The target is the chaperone NapD from Thalassotalea, possibly one domain of it: MNNVEYHVASFVAHVMPEDIDELSELINLQQGGQVHAVSEDGKIVFTIEASSHKAVDHLIAPIQIHKKVMSLSPVYHQYLNEQQAS

The starting binder is an antibody Fv: VH: EVQLQQSGAELVKPGASVKLSCKASGYTLTSGAIYWVKQRPGQGPEWIGEIVPKFDLEKFNEKFKSKATLTVDKSSSTAYIQLSSLTSEDSAVYYCSSGLLPNLGGGQFEYWGQGTTLTVSS VL: DVVMTQTPKFLLVSAGDRVTITCKASQSVDDFLAWYQQKPGQSPKLLIYYADKRFTGVPDRFTGSGYGTDFTFTISAVQAEDLAVYFCQQSLDYPYTFGGGTKLEIK

In silico complex, binder last:
């Protein structure tokens, strides 16, 4: 029996104000990634929706390693289990 | 449609370095990821690494981190791999590949160059 | 590294036969699994991504299924032009890894 999980994780990335648009675009290009809010001082609030904790980690890796990202803080992680129909 | 044109075959001596090119057309380098792959005869491919020019991102297979350097010339839409300290183990076909699906740098090798054969021989 | 084990390594079939190739991952890769075709003397071509989605222009006879560690690739009615090596590739864990390939030959 295959278990398919549905994960939602939220993060705050801190970038320079001039880099908000670029990093917001990177985040939105990740499958399941969505920017929800930005601040004038360079904070970007976003979520990642994915199939597992490992998939969340994979999808945030480009953001986490980006030279213009000063910090990346997890805020919240929730998941649900769903049985996959066959 | 995306086309990736790779440089011609190379015959080099052990200890040398070589730089292989991959020119994109029908595709801007700022819209996707470029992957590099090594394939020896009769074997499956090995992922060397990737570069995402729009975001100045790169990632390497640790096996190749000291062997390979990836660069891009955005003005000519050309990606490069430089291989250093060559040995006979580096003899292979080297492919560039691109990915335009969601998850930039996410490992879907959608389009492939024709490959460049590298032979390292004393 | 995630090891991708393909079986069988070699198939000799007749045109019209149904072909099934399996790929087993040493740990879960969710649905981050692709299948490629490499014809003799050519570069690989993407056939299937995310375990079961056909890439643009790929004929209906090519299908994929699976989730987690066990994946199946099927050619419903093999044609002469399908002579190639087929391999799977996972993209959940770095480094991305490929299977060793399955060589398909037509009688």
């Amino acid at each position: 029996m295959n278990n398919v999980e549905y994960h939602v994780a939220s993060f705050v990335a801190h970038v320079m104000p001039e880099d908000i648009d670029e990093l917001s675009e990177l985040i939105n290009l990740q499958q399941g990634g969505q920017v929800h809010a930005v601040s004038e001082d360079g904070k970007i609030v976003f979520t990642i929706e994915a199939s597992s904790h490992k998939a969340v980690d994979h999808l945030i890796a480009p953001i986490q390693i980006h030279k213009k990202v000063m910090s990346l803080s997890p805020v919240y992680h929730q998941y649900l289990n769903e049985q996959q129909a066959s | 449609e995306v086309q990736l044109q790779q440089s011609g075959a190379e015959l080099v001596k052990p200890g040398a370095s070589v730089k292989l090119s991959c020119k994109a057309s029908g595709y801007t380098l700022t819209s996707g990821a470029i992957y590099w792959v090594k394939q020896r005869p009769g074997q499956g491919p090995e992922w060397i690494g990737e570069i995402v020019p729009k975001f100045d991102l790169e990632k390497f297979n640790e096996k190749f981190k000291s062997k390979a350097t990836l660069t891009v010339d955005k003005s000519s839409s050309t990606a490069y791999i430089q291989l250093s300290s060559l040995t006979s183990e580096d003899s292979a076909v080297y492919y560039c590949s691109s990915g335009l699906l969601p998850n930039l740098g996410g490992g879907q090798f959608e389009y492939w160059g024709q490959g460049t054969t590298l032979t390292v021989s004393s | 590294d995630v090891v991708m084990t393909q079986t069988p390594k070699f198939l000799l079939v007749s045109a019209g036969d149904r072909v099934t190739i399996t790929c087993k991952a040493s740990q879960s890769v969710d649905d981050f699994l692709a299948w490629y075709q490499q014809k003799p003397g050519q570069s690989p071509k993407l056939l299937i991504y995310y375990a079961d989605k056909r890439f643009t222009g790929v004929p209906d006879r090519f299908t994929g299924s699976g989730y987690g560690t066990d994946f199946t690739f099927t050619i419903s009615a093999v044609q002469a032009e399908d002579l190639a090596v087929y391999f799977c590739q996972q993209s959940l864990d770095y480094p991305y890894t490929f299977g060793g390939g399955t060589k398909l030959e037509i009688k």

Numbering is sequential along each chain, and binder residues are marked VH or VL. All structures and outcomes here are computed, with each mutation's effect inferred from a predicted complex rather than measured.

The site on NapD includes two helical stretches, one bearing E22, E25, L26 and L29, the other K54, A55, H58, L59 and P62. Around them lie loop residues Q30, Q31, S51, S52, H66 and K67, and a strand near the N-terminus. Each round mutates the parent sequence, meaning the best design so far, and is judged against it.

Round 1. In CDR-L3, the backbones of VL S91 and VL L92 hydrogen-bond to NapD H58, and VL L92 also rests against NapD K54 and A55. VH L101 in CDR-H3 has no steady contact. Does VH L101->F / VL S91->T / VL L92->F hurt or help binding?

Prediction: It hurts badly, and the Fv finds no reliable placement on the target. Extra bulk may displace the CDR-L3 backbone from NapD H58, but the three mutations cannot be separated.

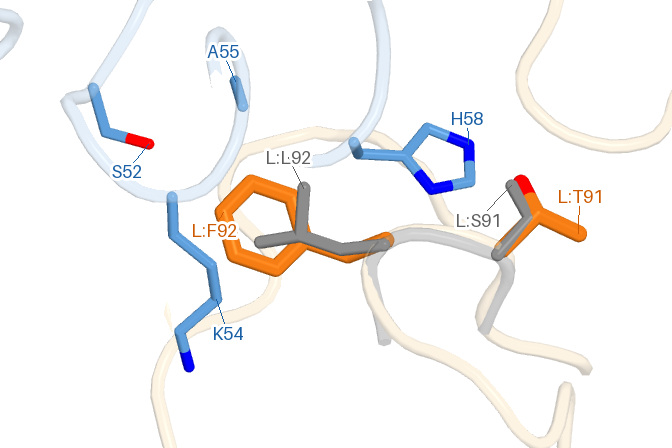
VL L92->F and VL S91->T overlaid on the parent's pose near NapD K54, A55 and H58, with old side chains gray, new ones orange and target residues blue. Each close-up shows one of several predicted models, with close polar atoms joined by dashes; only those that persist from model to model count as bonds in the text.

Round 2. VH F55 in CDR-H2 lies against NapD E22, E25, L26 and L29, and its backbone hydrogen-bonds to H66. VH N103 in CDR-H3 hydrogen-bonds to NapD Q31 and touches L59. Is VH F55->R / VH N103->L affinity-enhancing, affinity-reducing or neutral?

Prediction: Strongly affinity-reducing, with no dependable docking. Arginine brings charge to a leucine patch, while leucine cannot make asparagine's side-chain hydrogen bonds. Either could be responsible.

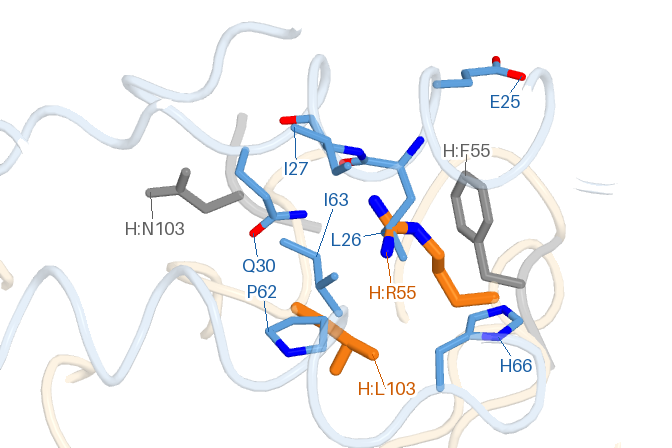
VH N103->L and VH F55->R overlaid on the parent's pose near NapD E25, L26, Q30 and H66.

Round 3. VH G99, at the base of CDR-H3, makes no lasting contact with NapD. Is VH G99->A tolerated without loss of affinity?

Prediction: Yes, and affinity even improves. The alanine does not engage the target either, but VH L104 gains a backbone-to-backbone hydrogen bond with NapD Q31. Alanine is less flexible than glycine and may steady the loop in a useful shape. The mutation joins the parent sequence.

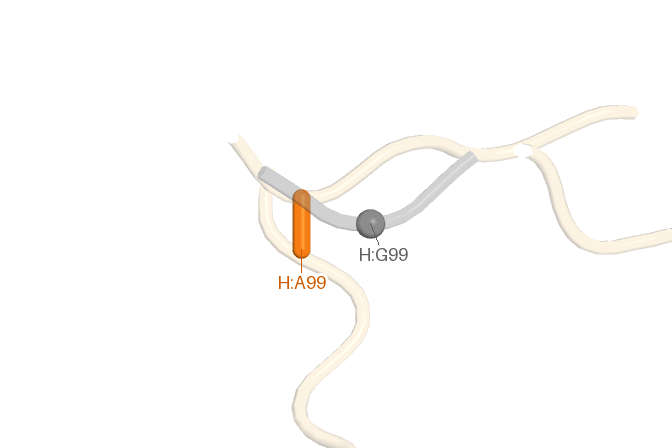
VH G99->A, with no target residue close enough to be drawn.

Round 4. The ring of VL Y96 in CDR-L3 sits against NapD H58. How is binding affected by VL Y96->E?

Prediction: Very negatively. Glutamate keeps no steady contact, and two backbone hydrogen bonds also disappear, from VH L104 to NapD L29 and from VH G105 to NapD H58. The tyrosine probably both cradles the histidine and supports CDR-H3, which a smaller, charged side chain does poorly.

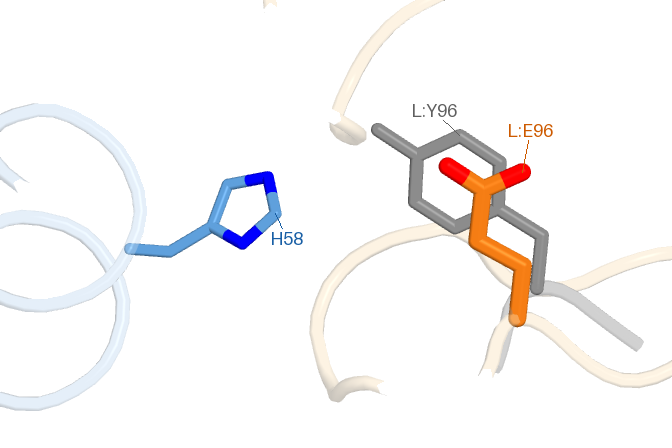
VL Y96->E beside NapD H58.

Round 5. VL D30 in CDR-L1 hydrogen-bonds to NapD S51 and S52 and nestles against S51. Say whether VL D30->R hurts or helps binding.

Prediction: It hurts severely, leaving the complex without a well-defined arrangement. A short carboxylate is well suited to accepting hydrogen bonds from serines. Arginine is a long donor, and its positive charge may also be unwelcome near NapD K54.

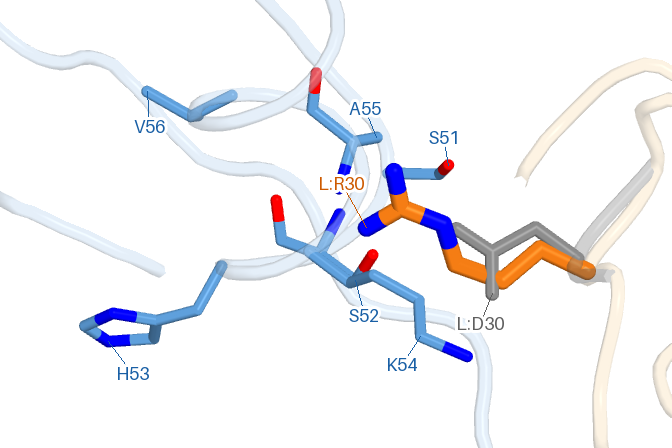
VL D30->R overlaid on the parent's pose near NapD S51, S52 and K54.

Round 6. VL D30 holds the same two serines, and the backbone of VL S91 bonds to NapD H58. Classify VL D30->E / VL S91->T as affinity-enhancing, affinity-reducing or neutral.

Prediction: Affinity-reducing, by a wide margin, and the docking becomes uncertain. Both mutations are conservative, but glutamate reaches one carbon farther and threonine adds a branch beside the backbone. The fit may be tight at either position or at both.

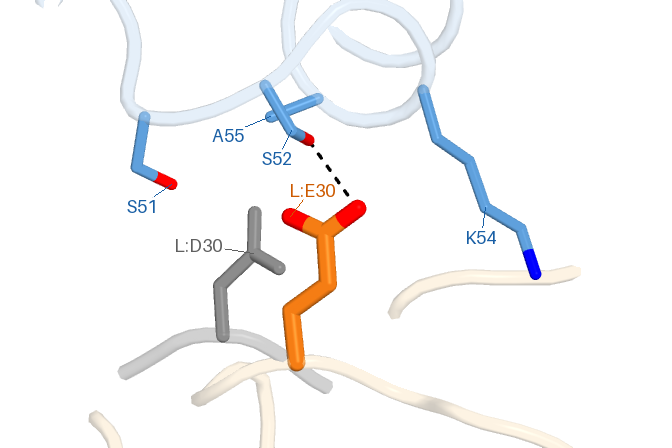
VL D30->E near NapD S51, S52, K54 and A55.

Round 7. VH A33 in CDR-H1 has no steady target contact, and VH P102 in CDR-H3 only grazes NapD L29. Is VH A33->V / VH P102->K tolerated without loss of affinity?

Prediction: Yes, and affinity rises. The valine stays off the target and the lysine still just brushes NapD L29, so the contacts do not explain the gain. Both mutations enter the parent sequence.

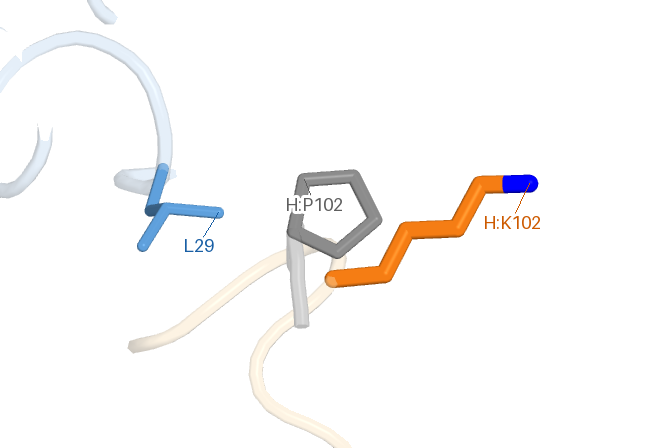
VH P102->K beside NapD L29.

Round 8. VH K54 in CDR-H2 forms a salt bridge with NapD E25, VH F55 covers the helix around NapD L26 and L29, and VL L92 contacts NapD K54, A55 and H58. How does binding respond to VH K54->R / VH F55->I / VL L92->I?

Prediction: Very negatively, with no settled binding mode. Charge and hydrophobicity are preserved, which suggests that shape matters at one or more of these positions. Isoleucine, for example, lacks phenylalanine's broad, flat face.

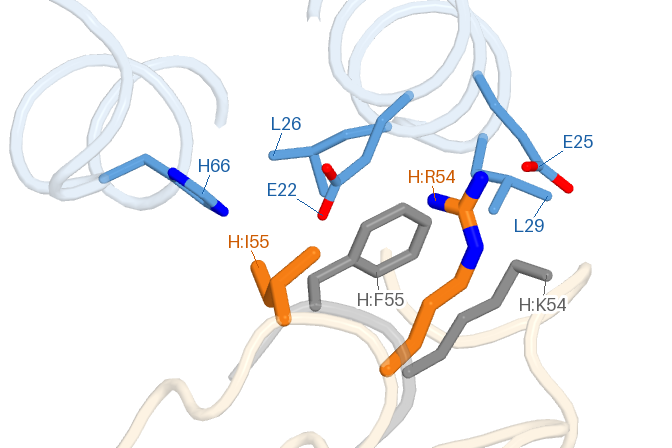
VH K54->R and VH F55->I overlaid on the parent's pose near NapD E22, E25, L26 and L29.

Round 9. VH F55 lies on that same helix, and the backbone of VL S28 in CDR-L1 hydrogen-bonds to NapD K54. Does VH F55->R / VL S28->Y hurt or help binding?

Prediction: It hurts greatly, and the Fv cannot be placed with confidence. The arginine shared with round 2 is a natural suspect, though the bulky tyrosine could contribute.

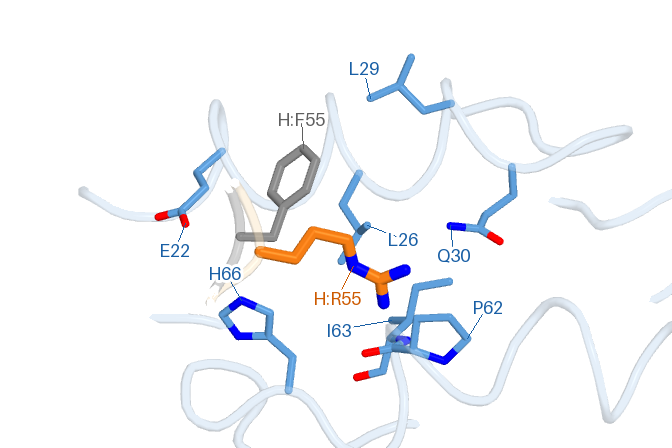
VH F55->R overlaid on the parent's pose near NapD E22, L26, L29 and H66.

Round 10. In the current parent, VH N103 shares a backbone hydrogen bond with NapD L29, and VH L100 in the same loop has no steady contact. VL Y50 in CDR-L2 touches and hydrogen-bonds to NapD Q31. Is VH L100->P / VH N103->D / VL Y50->I affinity-enhancing, affinity-reducing or neutral?

Prediction: Affinity-enhancing. The aspartate keeps the backbone bond and now leans on NapD Q31, while neither proline nor isoleucine holds a target contact. Proline may stiffen CDR-H3, and the smaller VL residue may leave it more room, but no single mutation can be credited. All three are carried forward.

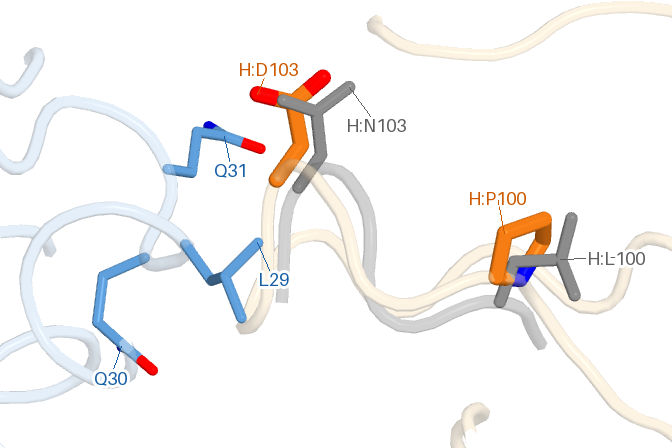
VH N103->D and VH L100->P near NapD L29, Q30 and Q31.

Round 11. VH L104 makes backbone hydrogen bonds with NapD L29 and Q31 and rests on L29 and Q30. VL F32 in CDR-L1 covers NapD A55. Is VH L104->P / VL F32->L tolerated without loss of affinity?

Prediction: No, much affinity is lost, along with any clear docking. Proline has no backbone NH to donate, so it probably disrupts the pairing with NapD. Losing the ring over A55 may add to the cost.

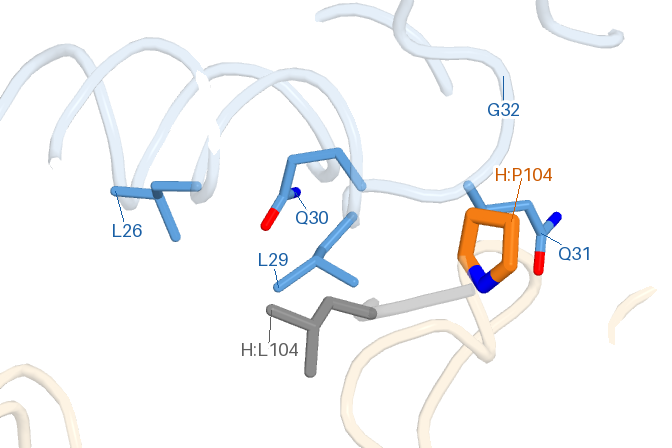
VH L104->P overlaid on the parent's pose near NapD L29, Q30 and Q31.

Round 12. VL D30 bonds to NapD S51 and S52, and VL Y94 in CDR-L3 lies against NapD H58. How is binding affected by VL D30->Y / VL Y94->N?

Prediction: Very negatively. The new tyrosine touches NapD S52 without either hydrogen bond, and the asparagine loses hold of H58. VL F32 picks up contact with NapD H58, but three other interactions vanish: VH D56 with NapD K67, VH D103 with NapD Q31, and VL Q27 with NapD K54. Such scattered losses suggest that the whole Fv shifts.

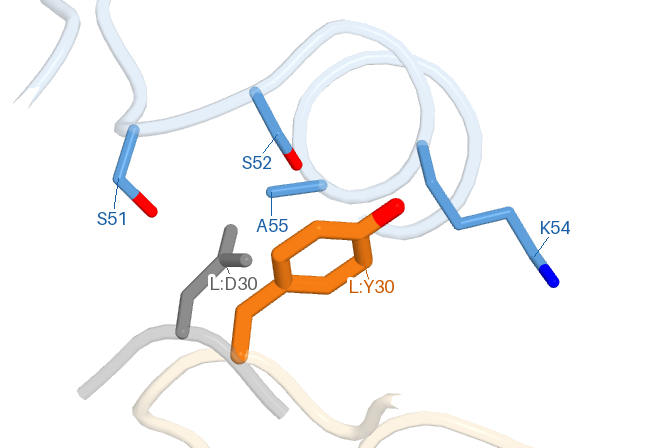
VL D30->Y near NapD S51, S52, K54 and A55.

Round 13. VL D52 in CDR-L2 has no lasting contact with the target. Say whether VL D52->F hurts or helps binding.

Prediction: Neither. Phenylalanine finds no steady partner either, which probably explains why so large a chemical change matters so little. The parent sequence keeps its aspartate.

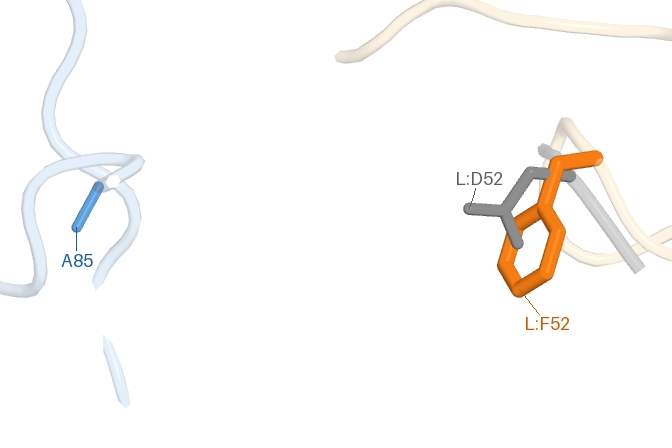
VL D52->F with NapD A85.

Round 14. VL D30 engages NapD S51 and S52, VL F32 covers NapD A55, and VL L92 meets NapD K54, A55 and H58. Classify VL D30->S / VL F32->Y / VL L92->I as affinity-enhancing, affinity-reducing or neutral.

Prediction: Sharply affinity-reducing, with no trustworthy complex. Serine gives up charge and reach, tyrosine adds a hydroxyl, and isoleucine moves a branch toward the backbone. Any of these could upset this closely fitted patch.

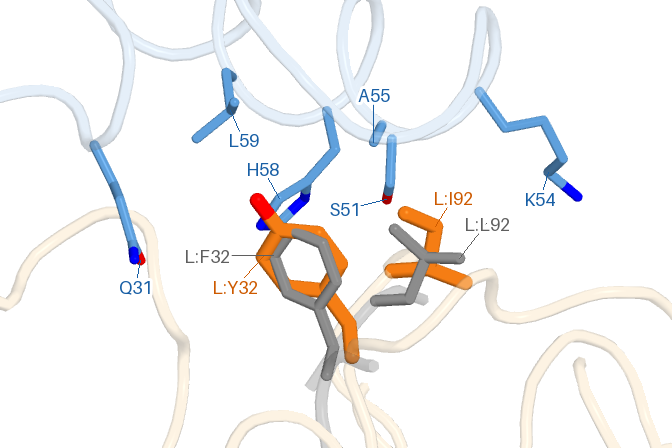
VL L92->I and VL F32->Y near NapD K54, A55 and H58.

Round 15. VH D56 in CDR-H2 forms a salt bridge with NapD K67, and VL D30 bonds to the NapD serine pair. Is VH D56->E / VL D30->Q tolerated without loss of affinity?

Prediction: No, affinity falls steeply and the Fv's position is unresolved. Both side chains lengthen, and glutamine also drops the charge. Given round 5, the VL mutation might be enough, so this says little about VH D56.

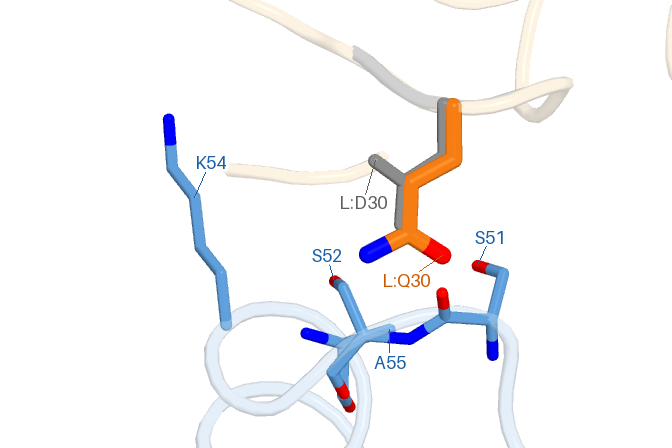
VL D30->Q overlaid on the parent's pose near NapD S51, S52 and K54.

Round 16. VH F55 still contacts NapD E22, E25, L26 and L29, with its backbone bonded to H66. How is binding affected by VH F55->R alone?

Prediction: Very negatively, with no convincing fit. This isolates the mutation seen in rounds 2 and 9. Although NapD E22 and E25 might seem to invite a positive charge, covering the leucines with a nonpolar ring appears to matter more.

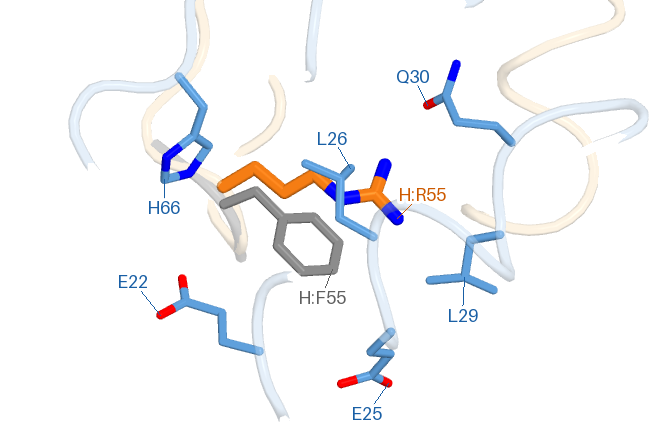
VH F55->R overlaid on the parent's pose near NapD E22, E25, L26 and L29.

Round 17. VH G106 in CDR-H3 makes only glancing contact with NapD Q31, while VL L92 rests on NapD K54 and A55 and bonds to H58 through its backbone. Does VH G106->Y / VL L92->V hurt or help binding?

Prediction: It hurts considerably, and the docking is left in doubt. Tyrosine may crowd a turn that needs glycine, or valine may be too short to cover the helix. Their effects cannot be told apart.

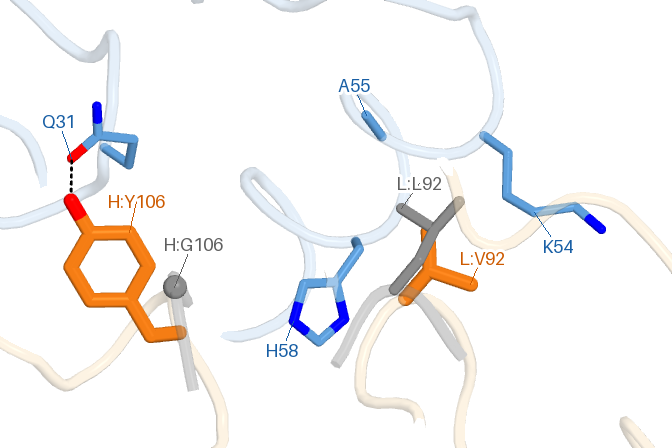
VL L92->V and VH G106->Y near NapD Q31, K54, A55 and H58.

Round 18. VH L57 in CDR-H2 touches NapD L26 and H66, and VL D30 bonds to NapD S51 and S52. Is VH L57->V / VL D30->Q affinity-enhancing, affinity-reducing or neutral?

Prediction: Heavily affinity-reducing, again without a reliable placement. Valine may fall short of its partners, but the glutamine shared with round 15 could account for the loss.

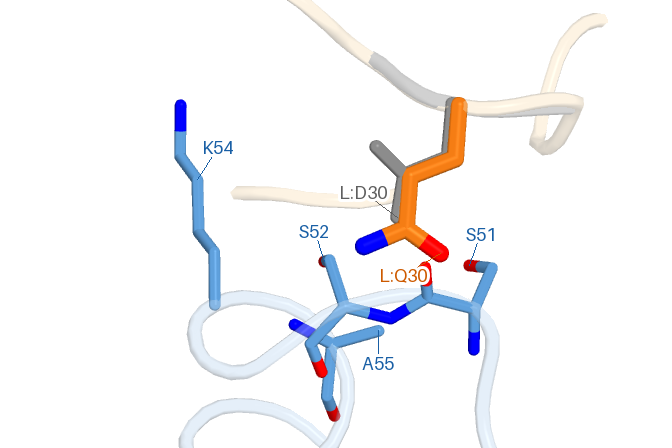
VL D30->Q overlaid on the parent's pose near NapD S51, S52, K54 and A55.

The best design overall comes from round 10 and carries VH A33->V / VH G99->A / VH L100->P / VH P102->K / VH N103->D / VL Y50->I. Its interface is modelled with confidence, and it is predicted to bind far better than the start.

Its sequence is: VH: EVQLQQSGAELVKPGASVKLSCKASGYTLTSGVIYWVKQRPGQGPEWIGEIVPKFDLEKFNEKFKSKATLTVDKSSSTAYIQLSSLTSEDSAVYYCSSAPLKDLGGGQFEYWGQGTTLTVSS VL: DVVMTQTPKFLLVSAGDRVTITCKASQSVDDFLAWYQQKPGQSPKLLIYIADKRFTGVPDRFTGSGYGTDFTFTISAVQAEDLAVYFCQQSLDYPYTFGGGTKLEIK

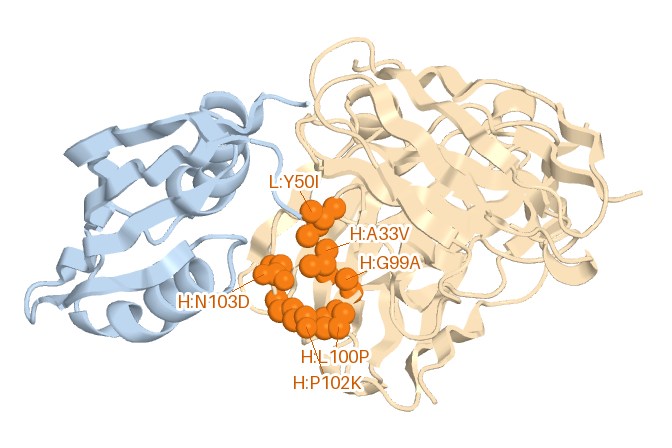
The whole final complex, with NapD pale blue, the Fv pale orange and side chains that differ from the start as orange spheres.

The predictions favor keeping three anchors, each supported by a single mutation: an aromatic ring at VH F55 over NapD L26 and L29, a short carboxylate at VL D30 for NapD S51 and S52, and an aromatic ring at VL Y96 against NapD H58.

They also favor keeping the surrounding contacts, though these are tested only in combination or not at all. VH K54, VH D56 and VL D93 supply opposite charges to NapD E25, K67 and K54, respectively. VH L57, VL F32, VL L92 and VL Y94 provide nonpolar or aromatic cover. The backbones of VH D103 and VH L104 pair with NapD L29 and Q31, while those of VH G105, VL S91 and VL L92 hold NapD H58.

The predicted gains all involve CDR-H3, mostly at positions with little direct contact, so the promising approach is to tune that loop's shape while leaving its bonding backbone available. The predictions argue against arginine at VH F55 or VL D30, glutamate at VL Y96 and, less certainly, proline at VH L104. Even conservative swaps at VL D30 or VL L92 deserve caution, since every variant that changes either one is predicted to bind far worse.